Side-chain swaps in a minibinder against a cyanobacterial ferredoxin

The starting design is a helical minibinder of 91 residues that lies against a mostly helical face of its target, a protein annotated as a ferredoxin from Cyanophyceae. Every structure and binding outcome here comes from computation, not experiment.

Target sequence: MTTATVNDCIQDCLECLRECEVCATACLTGEMSAMMAECVRLCHDCADLCDICARLMMRGSSVHQEACLACAKACELCAQECEKHSDHAVHCKTCAEACRQCAASCRAMAQAA

Starting binder sequence: NKKKVFSERQKRLAGVMAFAYKEGQSEDQLIEDIAYYGADDFIELLKQMRDASEGEEKEEYQKLLNFVKKNREKIKKKAEELKEEAKKEAQ

Folding the sequences together gives this model.
């Protein structure tokens, strides 16, 4: 496992954290906020796990593999939900793309352990 | 002479996927991840990463490139399946 590969996954998690928080906030302030409730929940879950996963990788934590697996799952669920809205909500499209890449990165990191 | 320009995020994905392949990630998982990106664009990305690399990194990109070329049709089929699944869930 190279330092560059770990740094790549950390960067993907940080970008996903940002996009998930932006997306959740946009969903909460929109006219269709009741329809977006599941998207908000999944974006907050994903953001929390991306934050935790990135910090654990930065520390070289013994439990980073487990965190990456949970983060990948949260990203997959968030992406799946956001993709339902990507045609009419640009923040959902951007978030889904970041989540799909972060999930792939986190699975790769979990495999390396 | 035309070359597609890839973003830094896309280049990171290539590096992460080459690492995952080297470390024994399941072929089905690799196919799914690449399907979200797109097989033909990913092949071009890997060629550019390989050509910009030396030594062990170059070999790692070449091995993943060979895998993606071998599985090009499976990846395209998976991409169609994923798009269809997304349509059903949006209904």
């Amino acid at each position: 496992m190279t330092t560059a590969t770990v740094n790549d996954c950390i960067q993907d998690c940080l970008e996903c954290l940002r996009e998930c928080e932006v997306c959740a906030t946009a969903c909460l302030t929109g006219e269709m906020s009741a329809m977006m409730a599941e998207c908000v929940r999944l974006c907050h879950d994903c953001a929390d796990l991306c934050d935790i996963c990135a910090r654990l990788m930065m520390r070289g934590s013994s439990v980073h593999q487990e965190a990456c697996l949970a983060c990948a799952k949260a990203c997959e669920l968030c992406a799946q939900e956001c993709e339902k809205h990507s045609d009419h909500a640009v923040h959902c499209k951007t978030c889904a793309e970041a989540c799909r890449q972060c999930a792939a990165s986190c699975r790769a990191m979990a495999q390396a352990a | 002479n035309k070359k597609k320009v890839f973003s830094e995020r896309q280049k990171r994905l290539a590096g992460v996927m080459a690492f995952a392949y080297k470390e024994g990630q399941s072929e089905d998982q690799l196919i799914e991840d690449i399907a979200y990106y797109g097989a033909d664009d990913f092949i071009e990305l890997l060629k550019q990463m390989r050509d910009a690399s030396e030594g062990e990194e170059k070999e790692e990109y070449q091995k993943l490139l060979n895998f993606v070329k071998k599985n090009r049709e499976k990846i395209k089929k998976k991409a169609e399946e994923l798009k269809e699944e997304a349509k059903k869930e949006a209904q």

In the binder's first helix, Arg12 forms salt bridges with target Asp12 and Glu15, while Arg9 pairs with the same Glu15 and makes a backbone hydrogen bond with target Gln101. Binder Leu13, Val16 and Ala20 rest on target Gln101, Ser105 and Ala108 respectively, and binder Phe19 meets target Met1, Thr5 and Ala112.

From the binder's second helix, Gln29 and Asp33 engage target Arg107, and Tyr36 hydrogen-bonds to target Arg100. In its fourth helix, Glu89 reaches target Gln80 and Lys84. Each variant is built from and compared with the best design so far, called the baseline.

With L13H+F19Y, predicted binding moves upward from the starting design. Both first-helix positions keep their partners: His13 lies on target Gln101, and Tyr19 on target Met1, Thr5 and Ala112. Binder Ala20 eases away from target Ala108. The added polar groups may suit a partly exposed surface, but the contacts show no clear cause, and neither swap can be credited alone. Both enter the baseline.

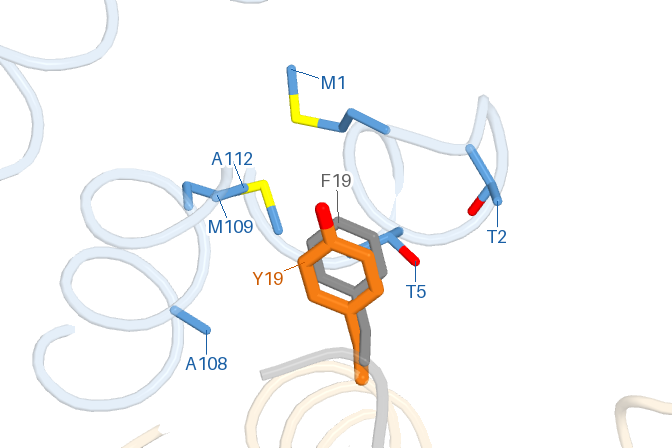
F19Y near target Met1, Thr5, Ala108 and Ala112, with the old side chain gray, the new one orange and target residues blue. In every panel, a dashed line is a polar contact in that particular model; the text follows the consensus of the predictions, so the two can differ.

Following D33R, computed affinity decreases sharply. In the baseline, this second-helix aspartate sits on target Ala104 and forms a salt bridge with target Arg107. With arginine there, the binder cannot be placed reliably. A likely reason is that an attractive pair becomes two neighboring positive charges. Asp33 stays.

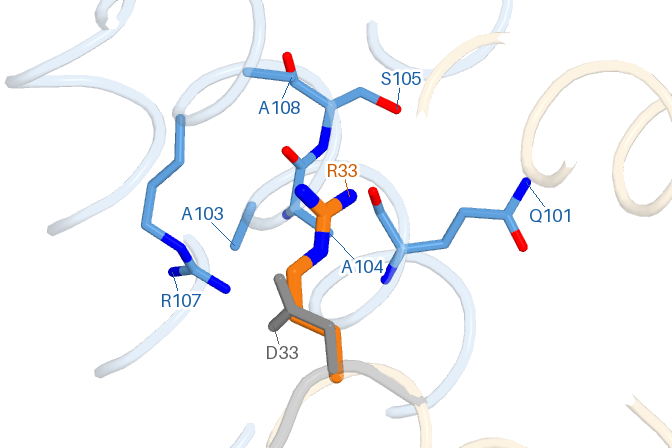
D33R laid onto the earlier design's pose, near target Ala104 and Arg107.

H13F is predicted to bind more tightly than the baseline. Phenylalanine packs against target Gln101, as histidine did, and its larger, nonpolar ring may cover the glutamine side chain better. The gain comes even though binder Arg9 loses its salt bridge to target Glu15, which suggests that this particular pairing is dispensable. Phe13 is carried forward with Tyr19.

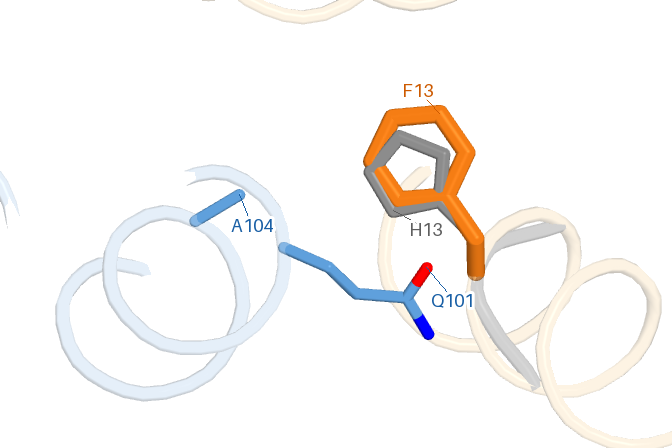
H13F beside target Gln101 and Ala104.

The binder carrying E57V+E60W underperforms the baseline in modelled binding. Both positions are in its fourth helix, where Glu57 rested on target Met1 and Glu60 only grazed it. Neither replacement holds a lasting contact, and the binder settles in a different pose. Hydrophobic side chains generally need a surface to bury against, and these apparently find none on the target. Their separate effects are unknown, and both are dropped.

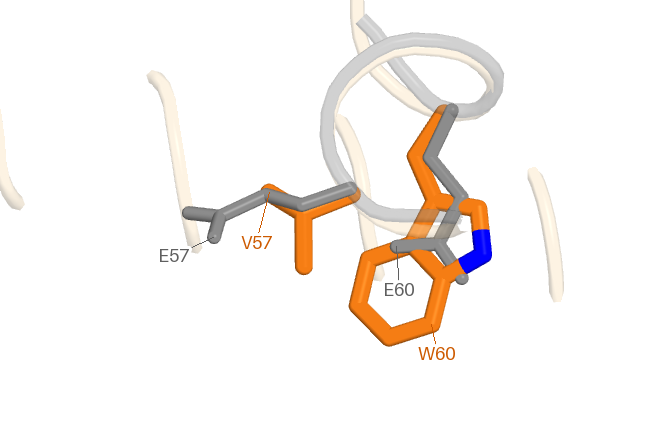
E57V+E60W with the old binder laid onto the new pose and no target residue near enough to draw.

Set against the baseline, the A20G variant has inferior predicted binding. Ala20, in the first helix, only brushed target Ala108 and Gln111. Glycine keeps no consistent contact, and the pose changes. Since glycine removes a methyl group and tends to loosen helices, the cost may lie in local shape or stiffness. Ala20 is retained.

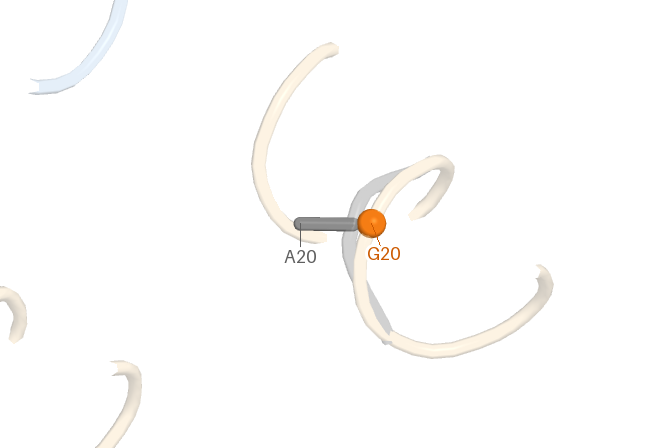
A20G with the old binder laid onto the new pose and no target residue within drawing range.

Modelled with the target, Q29F+Y36D appears to be a much weaker binder. On the second helix, Gln29 lay against target Arg107, while Tyr36 both packed against and hydrogen-bonded to target Arg100. The variant has no dependable pose. Aspartate might seem a natural partner for arginine, but it is short and lacks the ring's packing surface. Phe29 could also be responsible, so the loss belongs to the pair, and neither is kept.

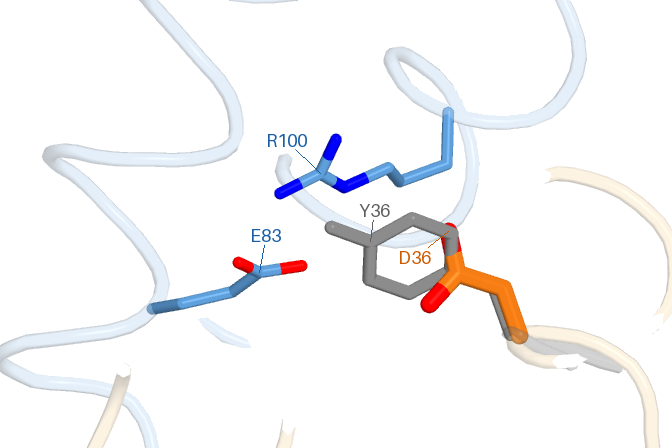
Y36D near target Glu83 and Arg100.

After R12K, predicted binding moves steeply downward. Binder Arg12 lay along target Asp8 and Gln11 and bridged to target Asp12 and Glu15, whereas the lysine variant finds no well-defined placement. The charge is unchanged, so charge alone seems insufficient. Arginine's longer reach and flat guanidinium group, which donates hydrogen bonds in several directions, probably suit this acidic patch. The baseline keeps Arg12.

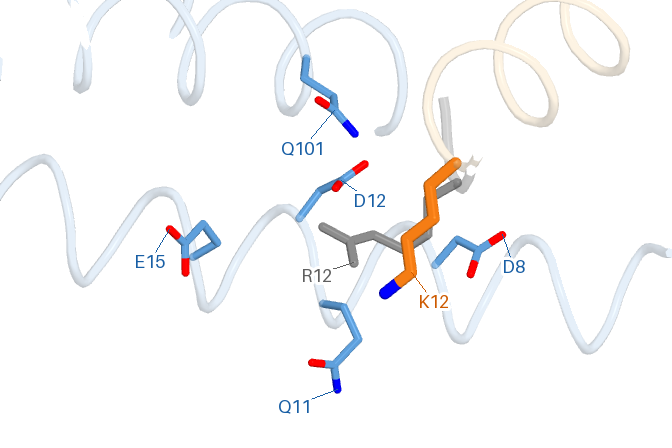
R12K among target Asp8, Gln11, Asp12 and Glu15.

Expected affinity falls greatly with R12L+E89R. Leucine cannot make the salt bridges of binder Arg12, and the fourth-helix swap puts a positive charge where Glu89 touched target Lys84. No trustworthy complex emerges. The lysine variant suggests that losing Arg12 could be enough to explain this, leaving the effect of E89R unresolved. Both swaps are discarded.

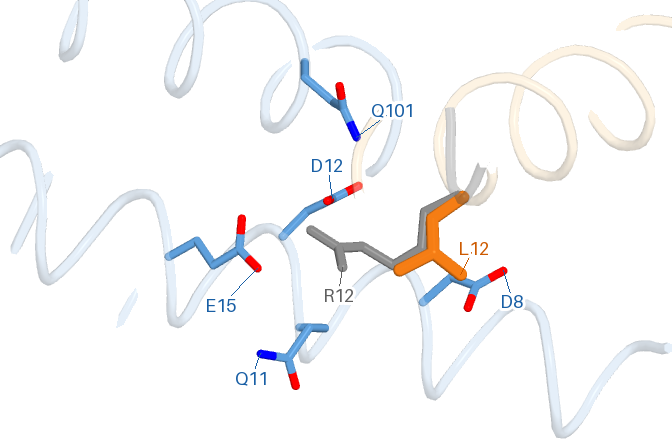
R12L laid onto the earlier design's pose, near target Asp8, Gln11, Asp12 and Glu15.

Y36R is predicted to bind far more loosely than the baseline. The ring that lay on target Arg100 is gone, along with its hydrogen bond, and the binder's position becomes uncertain. Placing a positive side chain next to that arginine plausibly adds repulsion to the loss of aromatic packing. Tyr36 remains.

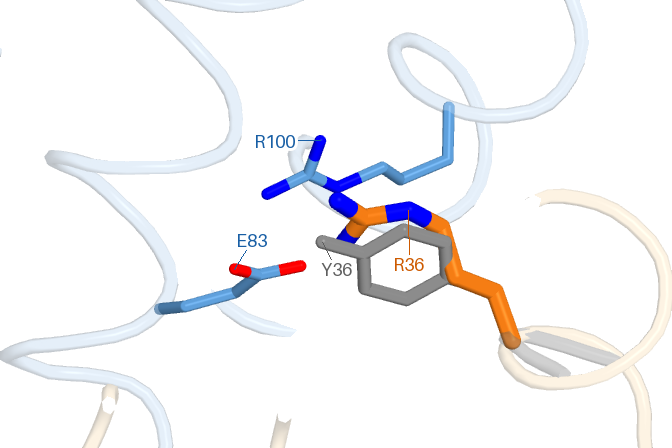
Y36R laid onto the earlier design's pose, beside target Glu83 and Arg100.

The binder with D33L falls far short of the baseline in computed binding. Leucine could in principle pack on target Ala104, but it cannot pair with target Arg107, and no convincing pose results. Since neutral and positive replacements both fare badly, loss of the salt bridge is a simpler explanation than repulsion alone. Asp33 is kept again.

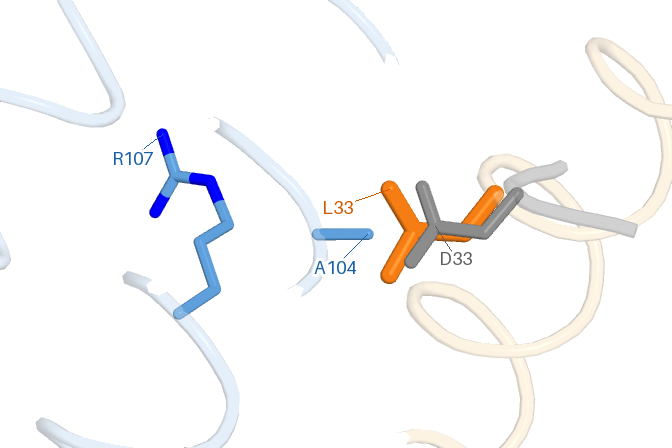
D33L beside target Ala104 and Arg107.

Compared with the baseline, Q25R shows greatly inferior predicted binding. Gln25 sits in the loop between the binder's first two helices and leans on target Gln111. With arginine, the binder has no reliable docking position. Extra bulk or a positive charge in the vicinity of target Arg107 may be unwelcome, though the modest original contact does not explain so large a loss. The swap is dropped.

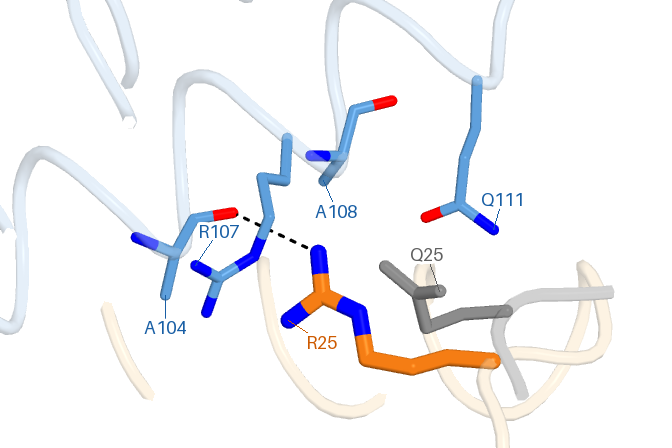
Q25R near target Arg107, Ala108 and Gln111.

In the modelled complex, Y19R seems about as good a binder as the baseline. Tyr19 rested on target Thr5, Ala108 and Ala112. Arginine gives up the alanines but keeps Thr5 and adds a hydrogen bond to it, while binder Arg12 gains packing against target Asp12. These gains may offset the lost contacts. With no clear advantage to the swap, Tyr19 stays.

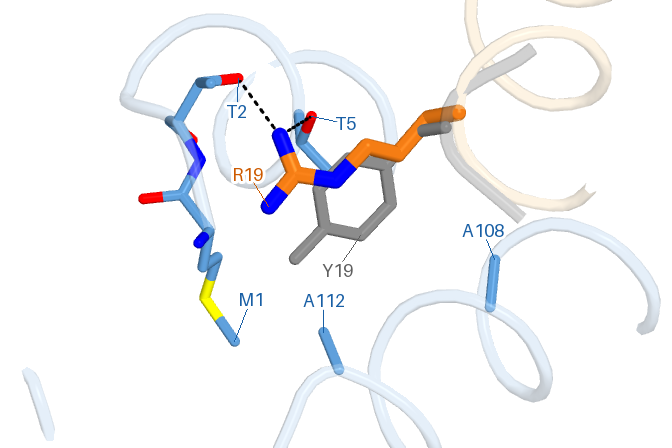
Y19R near target Thr5, Ala108 and Ala112.

With A20T, computed binding moves downward. The light touch of Ala20 on target Ala108 and Gln111 gives way to a different pose, in which threonine just grazes target Arg18. Threonine is larger than alanine and glycine is smaller, but both are poorer helix formers, so helix stability or a close fit could account for both results. Ala20 remains in the baseline.

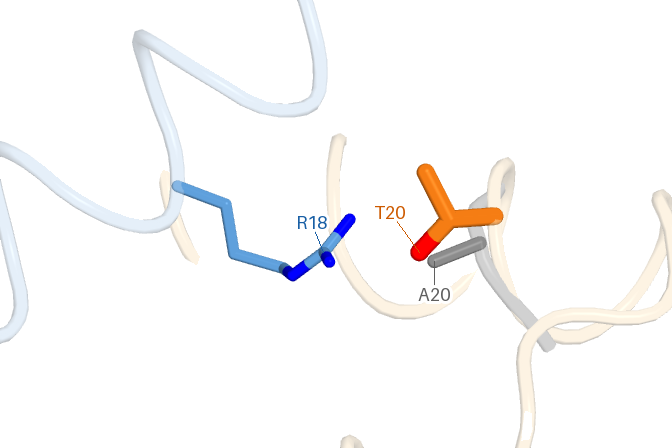
A20T near target Arg18, with the old binder laid onto the new pose.

Predicted affinity is roughly maintained following Y36F. Phenylalanine still lies against target Arg100 but has no hydroxyl for the hydrogen bond. Taken with the large loss for Y36R, this suggests that the ring does most of the useful work, a reading also consistent with Q29F+Y36D. The baseline keeps Tyr36.

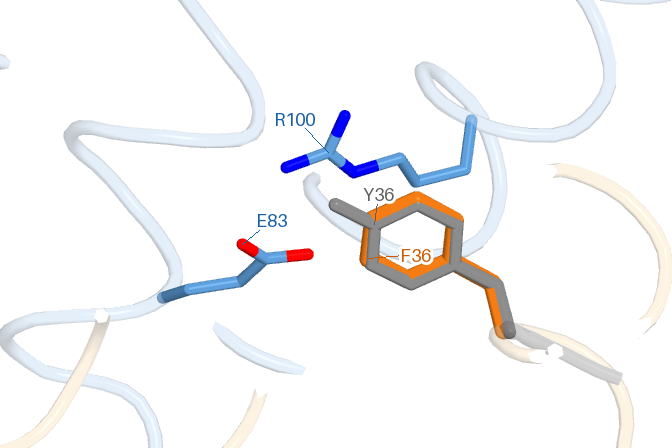
Y36F beside target Glu83 and Arg100.

R9L is expected to bind much more loosely than the baseline. Although this first-helix arginine no longer paired with target Glu15, it still packed on target Gln101 and made a backbone hydrogen bond with it. The leucine variant cannot be positioned with confidence. A shorter, nonpolar side chain probably fails to support that arrangement, so a residue can matter even without its salt bridge. Arg9 stays.

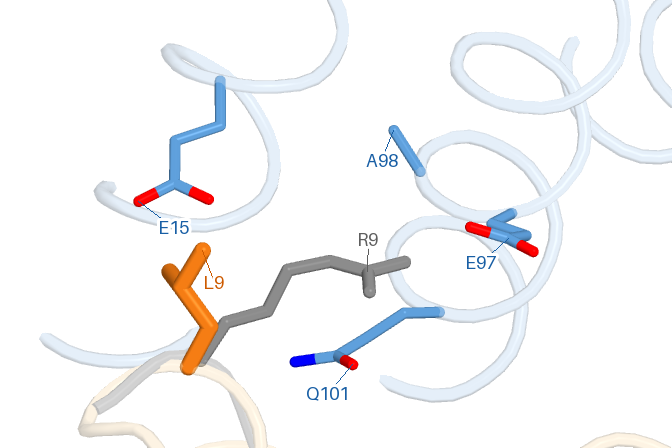
R9L laid onto the earlier design's pose, near target Glu15, Ala98 and Gln101.

The binder carrying V16M outperforms the baseline by a wide margin in predicted binding. From the first helix, valine reached only target Ser105. Methionine keeps that contact and extends to target Thr5 and Asp8, while binder Met17 and Ala20 gain packing on target Ala104 and Ala108 respectively. The longer, flexible side chain seems to fill space between the target's helices and seat the binder more snugly. Met16 joins the baseline.

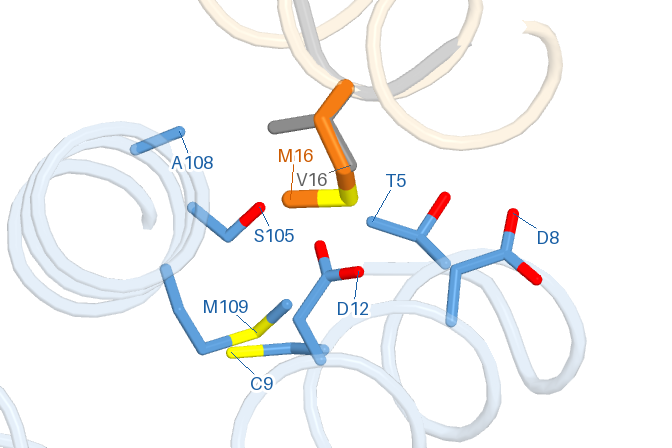
V16M among target Thr5, Asp8, Ser105 and Met109.

The best design overall is L13F+V16M+F19Y relative to the start. Its predicted binding is far better than that of the starting design, and its interface is modelled with confidence.

Final binder sequence: NKKKVFSERQKRFAGMMAYAYKEGQSEDQLIEDIAYYGADDFIELLKQMRDASEGEEKEEYQKLLNFVKKNREKIKKKAEELKEEAKKEAQ

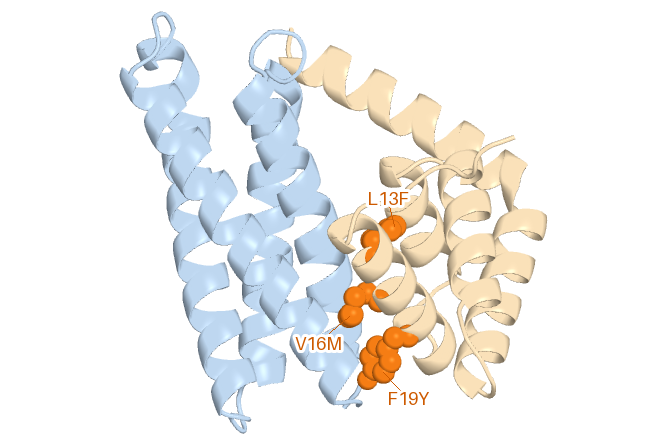
The whole final complex, with the target pale blue, the binder pale orange and the side chains from L13F+V16M+F19Y as orange spheres.

Against this target, the predictions favor a binder that preserves its polar anchors and improves the packing between them. The anchors are binder Arg12 at target Asp12 and Glu15, binder Arg9 at target Gln101, and binder Asp33 opposite target Arg107. For packing, they favor methionine at binder position 16, reaching target Thr5, Asp8 and Ser105, phenylalanine at 13 over target Gln101, and tyrosine or phenylalanine at 36 against target Arg100. Binder position 19 accepts tyrosine or arginine, while alanine at 20 and glutamine at 25 fare better than the replacements tried.

On the binder, the predictions disfavor arginine at 25, 33 or 36, leucine in place of a charged anchor, and even the conservative lysine at 12. They also argue against glycine or threonine at 20, and against the hydrophobic pair tried at 57 and 60, at the edge of the interface.